# Fitting a nanobody to a RidA family protein

The surface this nanobody covers is largely helical, with leucines set among glutamines and an asparagine, and charged residues in the adjoining loops. It belongs to a RidA family protein from Pseudomonadota.

Target sequence: MTTSLTEISTPNAPAAIGPYSQGVQFKGLIFISGQLGLDPKAGTLVGPDVLNQTQQILLNLAAIAESAKTPLSRLLKLTIYLVDLGDFDAVNQLLQQSFKQPYPARTTIGVNALPKGARIEIDAILAKADG

Starting nanobody: QVQLQESGGGLVQAGGSLRLSCAASGNTYNMNLMGWYRQAPGKEREFVAAISILGLTNYADSVKGRFTISRDNAKNTVYLQMNSLKPEDTAVYYCASILGGYWGQGTQVTVSS

Co-folded model of the target and the binder:
């Protein structure tokens, strides 16, 4: 078997409901699909509040990374999509509490809408842990 | 490094209550987002609840209204108050440092019908 692309999947994050994987791994890099603040089993938003959605996103990202035996301290890049950029400071404070330096590289942008009426979506790239 | 030690598990009748504790020690960053997971025989480990250093909580739908996660930051301890227990809550419960990827050894909770 010579394929270098590996699917990452876990029941502890919302199931992939379309033509995408929760995550894929290639040559020591892990790419995680955009996560919404969805309960992993129900597939519904945990609530309307952007901070609760952000914390659920961190839980979902951590679950996908754990399936590849990699902690979130190995984050390289985040892309953050916000329906309302007025939420930027509150989300930023939560993320500051959630990561240690050096912080991952980051893009944060405003978007017109997100799936399921979510207020925030985050995708991620990690460096796979050696052990 | 973080070390996690769960306690408070046991046997309880359906409808009863238990309170789990997780004593954490080590790097404070690893304590900023703490959680409880559970694993029943033959099943994968599943999320139960999480709490951040700021006190923001998340719950699995199956436990909302019955379980309450809390933390005492001065004691570096996280708690799970489990009320209205059901036989399907029977599992080994694990404390986790979610950001660090560290796990405790687990404590057994058995709910008899």
């Amino acid at each position: 078997m010579t394929t270098s692309l590996t699917e990452i999947s876990t029941p502890n994050a919302p199931a992939a409901i379309g033509p995408y994987s929760q995550g894929v791994q290639f040559k020591g890099l892990i790419f995680i699909s955009g996560q919404l603040g969805l309960d992993p089993k129900a597939g519904t938003l945990v609530g309307p509040d952007v901070l609760n959605q952000t914390q659920q996103i961190l839980l979902n990202l951590a679950a996908i990374a754990e399936s590849a035996k990699t902690p979130l301290s190995r984050l390289l890049k985040l892309t953050i999509y916000l329906v309302d950029l007025g939420d930027f400071d509150a989300v930023n404070q939560l993320l500051q509490q959630s990561f240690k330096q050096p912080y991952p590289a980051r893009t944060t942008i405003g978007v017109n809408a997100l799936p399921k009426g979510a207020r925030i979506e985050i995708d991620a790239i990690l460096a796979k842990a050696d052990g | 490094q973080v070390q996690l030690q769960e306690s408070g598990g046991g046997l309880v009748q359906a409808g009863g209550s238990l309170r789990l504790s997780c004593a954490a020690s080590g790097n404070t960053y690893n304590m900023n987002l703490m959680g409880w997971y559970r694993q029943a025989p033959g099943k994968e480990r599943e999320f139960v609840a999480a709490i951040s250093i700021l006190g923001l909580t998340n719950y699995a739908d199956s436990v909302k209204g019955r379980f309450t996660i809390s933390r005492d930051n001065a004691k570096n301890t996280v708690y799970l108050q489990m009320n209205s227990l059901k036989p399907e809550d029977t599992a080994v419960y694990y404390c986790a440092s979610i950001l660090g990827g560290y796990w405790g050894q687990g404590t057994q909770v058995t709910v008899s019908s």

Every structure and binding change here is a computational prediction, not an observation. Residues are numbered sequentially along each chain, not by an antibody scheme. All substitutions are in the binder, and each design is made from and compared with the running best, initially the starting nanobody.

## p.Thr57Ser/p.Leu99Lys

Problem: What follows from trimming CDR2's Thr57 and putting lysine in CDR3?

Solution: The pair is computed to be strongly unfavorable and is dropped. In the starting binder, Thr57's backbone hydrogen-bonds to target Asn52, and Leu99 rests against target Ser98. The variant cannot be placed reliably, so a poorly accommodated charge is only a possible explanation.

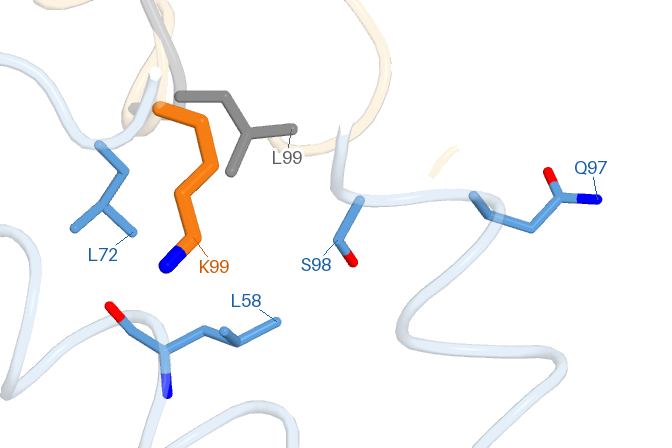
p.Leu99Lys overlaid on the earlier pose near target Leu72 and Ser98, with the old side chain gray, the new orange and target residues blue. The close-ups each come from a single predicted structure, whose polar contacts are dashed; the text goes by what most predictions agree on, which may be fewer bonds.

## p.Tyr29Asp/p.Ser52Asn

Problem: How do aspartate in CDR1 and asparagine in CDR2 fare?

Solution: The predicted effect is positive, and both carry forward. Binder Tyr29 lies against target Ser98, Phe99 and Lys100; aspartate keeps only the lysine contact, where its negative charge may help. Binder Asn52 preserves serine's hydrogen bond to target Gln55 and adds packing there. Either substitution could be responsible.

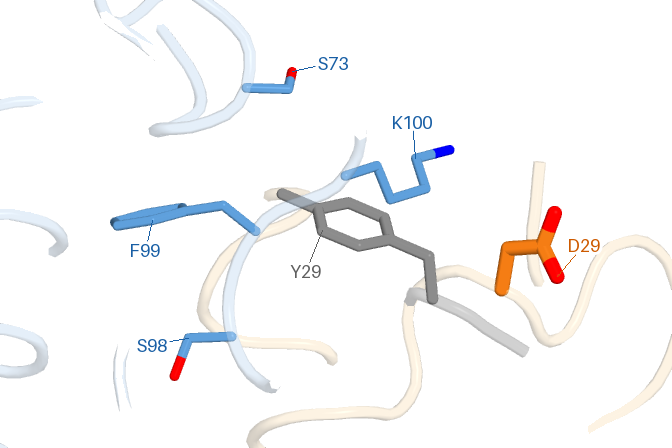
p.Tyr29Asp beside target Ser98, Phe99 and Lys100.

## p.Leu33Lys/p.Gly101Ile

Problem: What happens with lysine in CDR1 and isoleucine in CDR3?

Solution: This design is far inferior by the score and is set aside. Binder Leu33 sits against target Gln55 and Leu59, while Gly101 grazes target Pro71. No dependable pose emerges for the variant; charge beside a leucine or added bulk in CDR3 might be the cause.

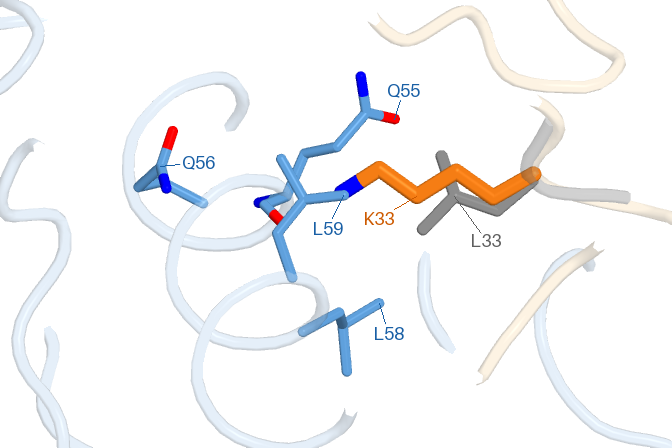
p.Leu33Lys overlaid on the earlier pose near target Gln55 and Leu59.

## p.Ile53Pro/p.Asn58Gln

Problem: What do proline and a longer amide do in CDR2?

Solution: The predicted effect is neutral, so the running best stays. Proline loses most of Ile53's contact with target Gln97. Binder Gln58 keeps hydrogen bonds to target Gln55 and the Asn52 backbone, but loses those to the Asn52 and Gln56 side chains. New contacts between binder Asn32 and target Ser98 may compensate.

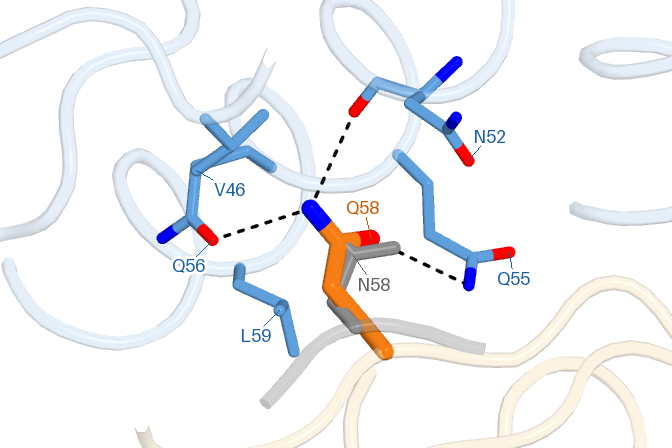
p.Asn58Gln among target Asn52, Gln55, Gln56 and Leu59.

## p.Ala50Pro/p.Leu56Ile

Problem: How does CDR2 respond to proline and a shifted side-chain branch?

Solution: The modelled interaction gets much weaker, and neither is kept. Proline meets target Leu59 as alanine does, but isoleucine loses leucine's contact with target Asn52. Binder Thr57 also loses its bond to that residue, and the framework releases target Pro11 and Asn12. Both replacements restrict the backbone, which may shift the binder.

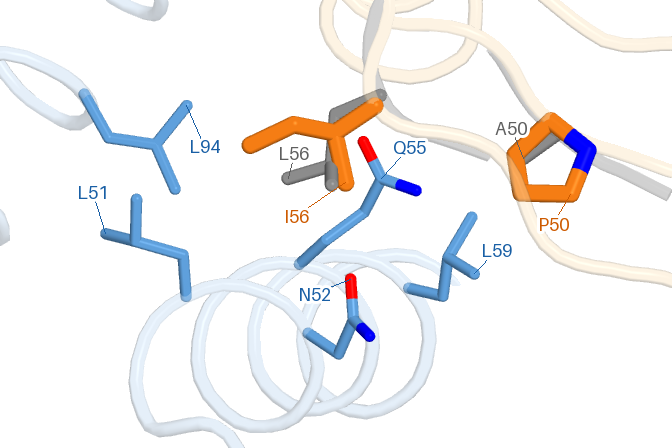
p.Ala50Pro/p.Leu56Ile with target Leu51, Asn52, Gln55 and Leu59.

## p.Thr57Tyr/p.Ile98Ser

Problem: What comes of an aromatic ring in CDR2 and serine in CDR3?

Solution: The pair is expected to reduce affinity sharply and is discarded. Beforehand, binder Thr57 bonds through its backbone to target Asn52, and Ile98 covers target Leu59. Serine plausibly sacrifices that nonpolar contact, but the variant has no trustworthy pose to show it.

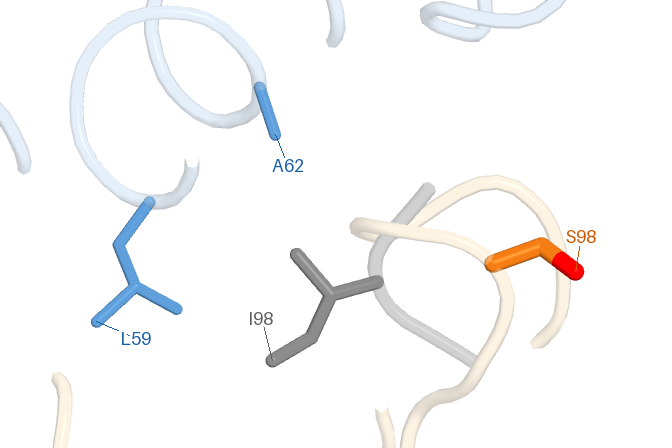
p.Ile98Ser overlaid on the earlier pose near target Leu59 and Ala62.

## p.Leu54Gly/p.Gly100Ala

Problem: What if CDR2 loses a side chain and CDR3 gains a methyl group?

Solution: The design is superior by the score and becomes the running best. Glycine gives up Leu54's marginal contact with target Gln97, while binder position 100 still only brushes target Pro71. Binder Asn52 gains a hydrogen bond to target Gln97, perhaps through loop adjustment, although Asn58 leaves target Leu59.

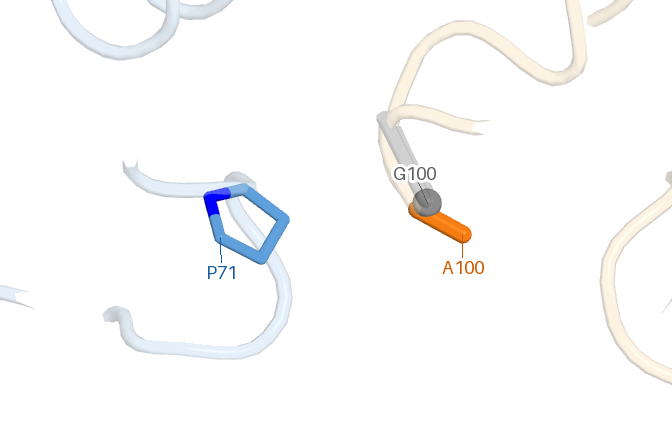
p.Gly100Ala beside target Pro71.

## p.Asn30Asp/p.Ile98Val

Problem: How do another CDR1 acid and a shorter CDR3 side chain fare?

Solution: They are expected to enhance affinity, and both are kept. Binder Asn30 scarcely reaches target Lys100, whereas aspartate forms a salt bridge with it. Valine retains isoleucine's contact with target Leu59, and binder Asn32 gains a bond to the target's Ser98 backbone. Charge pairing is a likely contributor, though it is not tested alone.

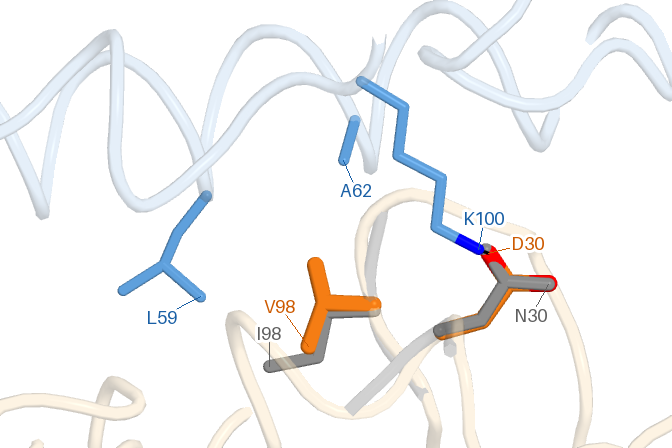
p.Asn30Asp/p.Ile98Val with target Leu59, Ala62 and Lys100.

## p.Gly54Asp/p.Thr57Lys

Problem: What is the effect of adding opposite charges to CDR2?

Solution: The modelled interaction is about unchanged, and neither is adopted. Aspartate turns glycine's faint contact with target Gln97 into a hydrogen bond, but binder Asn52 loses its own, suggesting a trade. Binder Lys57 keeps threonine's backbone bond to target Asn52.

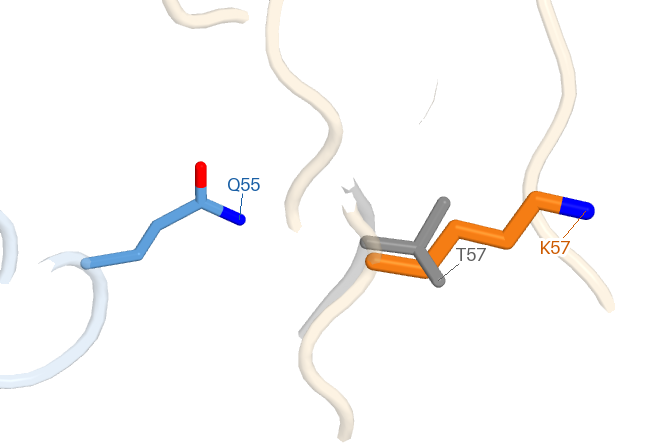
p.Thr57Lys near target Gln55.

## p.Asn52Tyr/p.Asn58Arg

Problem: What happens when larger residues replace CDR2's asparagines?

Solution: The predicted effect is strongly negative, leaving the running best in place. The asparagines' hydrogen bonds to target Asn52, Gln55, Gln56 and Gln97 disappear. Tyrosine instead bonds to target Ser98 and the Leu94 backbone, and arginine lies against target Val46 and Leu59. These contacts apparently cannot replace the amide network.

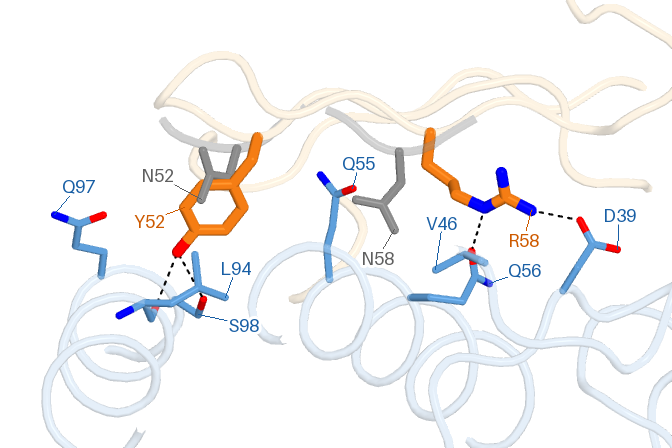
p.Asn52Tyr/p.Asn58Arg among target Val46, Gln55, Gln56, Leu94 and Ser98.

## p.Leu99Val/p.Gly101Asn

Problem: How do valine and asparagine perform in CDR3?

Solution: The design is level by the score and is not retained. Like leucine, Val99 pairs its backbone with target Leu72 and Ser73, but it trades packing against target Ser98 for Ser73. Asn101 reaches target Glu66 and Pro71, where glycine only skims the proline. Losses at binder Asn32 and Leu33 may offset this.

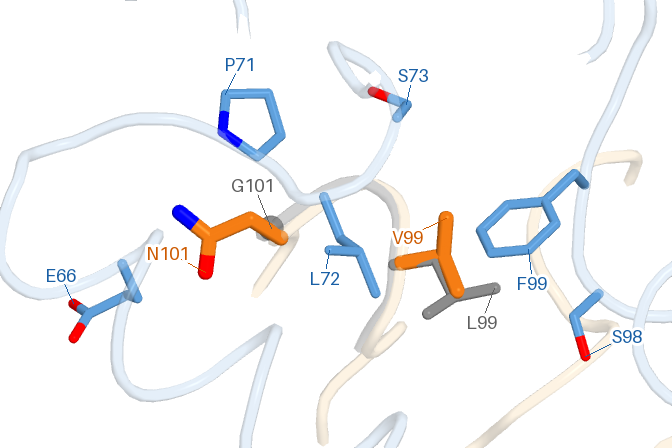
p.Leu99Val/p.Gly101Asn with target Glu66, Pro71, Leu72 and Ser73.

## p.Ile51Leu/p.Leu99Ile

Problem: What does exchanging these isomers in CDR2 and CDR3 do?

Solution: Expected affinity hardly moves, and the running best stands. Binder position 51 loses only a glancing contact with target Gln55. Ile99 keeps the backbone pairing and still meets target Leu72 and Phe99, suggesting that several aliphatic shapes fit here.

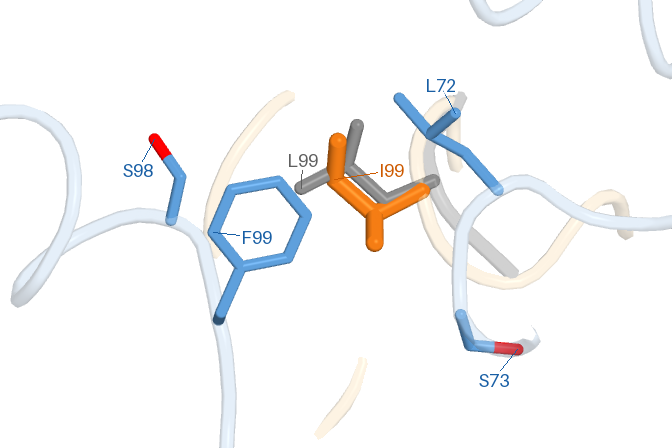
p.Leu99Ile beside target Leu72, Ser73 and Phe99.

## p.Leu56His/p.Asn58Gln

Problem: What results from histidine and glutamine together in CDR2?

Solution: The pair is computed to be unfavorable and is dropped. Histidine keeps leucine's contacts and adds target Leu94 and Asn52, but glutamine loses asparagine's bonds to target Asn52 and Gln55. Because p.Asn58Gln also appears in a neutral design, histidine's polarity beside target Leu51 may matter, though the backgrounds differ.

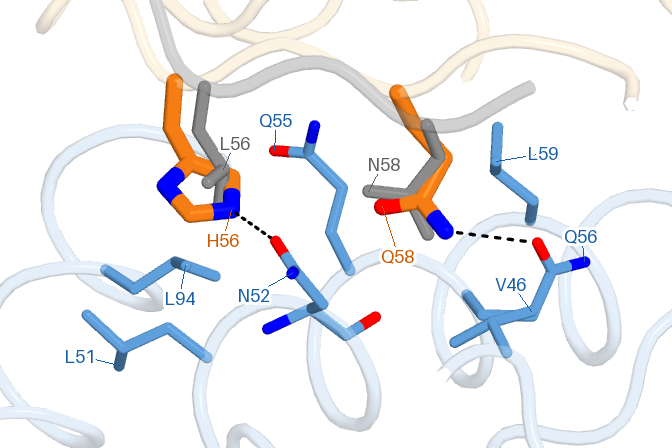
p.Leu56His/p.Asn58Gln among target Leu51, Asn52, Gln55 and Gln56.

## p.Ile51His/p.Leu56Asn

Problem: What if these aliphatic CDR2 residues become polar?

Solution: The modelled interaction gets far weaker, so neither carries forward. Binder position 51, already peripheral, has no lasting target contact. Asn56 keeps the backbone bond to target Gln55 but exchanges packing against target Leu51 and Gln55 for Leu94. Lost nonpolar contact may contribute, as may histidine disturbing the loop.

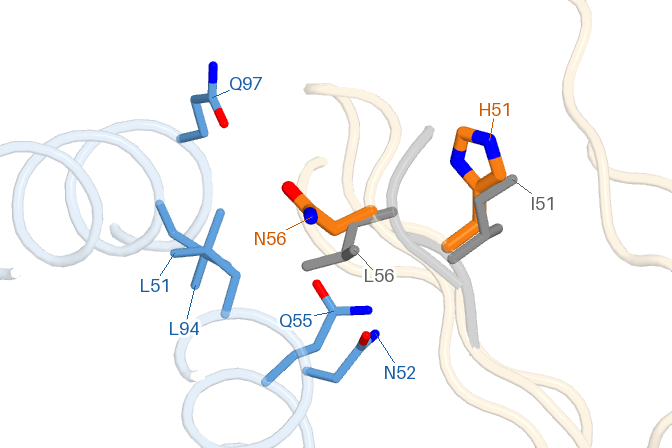
p.Ile51His/p.Leu56Asn with target Leu51, Gln55 and Leu94.

## p.Leu56Phe/p.Val98Ile

Problem: How do larger nonpolar residues in CDR2 and CDR3 fare?

Solution: The predicted effect is negative, and the running best remains. Phenylalanine adds target Asn52 and Leu94 to leucine's contacts, while binder position 98 still meets target Leu59. Binder Asn32 loses its bonds to the target's Gln97 and Ser98 backbone and bonds to Phe99 instead, so extra bulk may displace CDR1.

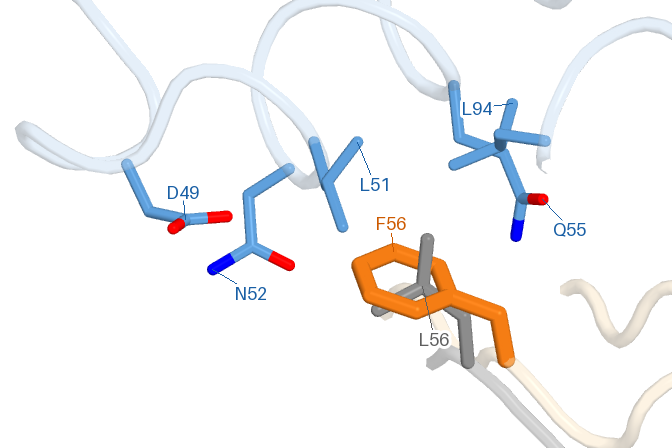
p.Leu56Phe near target Leu51, Asn52, Gln55 and Leu94.

## The overall best design

The best design carries p.Tyr29Asp/p.Asn30Asp/p.Ser52Asn/p.Leu54Gly/p.Ile98Val/p.Gly100Ala. It is far superior to the start by the score, and its interface is predicted with confidence.

Final sequence: QVQLQESGGGLVQAGGSLRLSCAASGNTDDMNLMGWYRQAPGKEREFVAAINIGGLTNYADSVKGRFTISRDNAKNTVYLQMNSLKPEDTAVYYCASVLAGYWGQGTQVTVSS

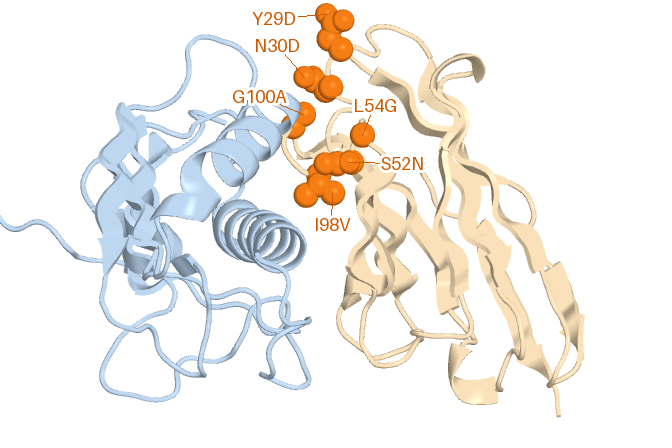
The final complex, with the target pale blue, the binder pale orange and side chains that differ from the start as orange spheres.

## What this target wants

The predictions favor short amides facing the target's polar groups: binder Asn52 against target Gln55 and Gln97, binder Asn58 against target Asn52, Gln55 and Gln56, and binder Asn32 against the target's Gln97 and Ser98 backbone. They also favor an acid at binder position 30, opposite target Lys100.

Aliphatic binder residues supply much of the modelled packing: Leu33 and Val98 on target Leu59, Leu56 on target Leu51, and leucine, valine or isoleucine at 99 beside target Leu72 and Phe99. Framework residues Glu46, Phe47 and Trp103, never varied, meet target Lys41, Leu59 and Glu66 respectively.

The predictions disfavor designs with lysine at binder position 33 or 99, serine at 98, bulky residues at both 52 and 58, or any tested replacement of Leu56. Because the substitutions come in pairs, each positional preference remains an inference.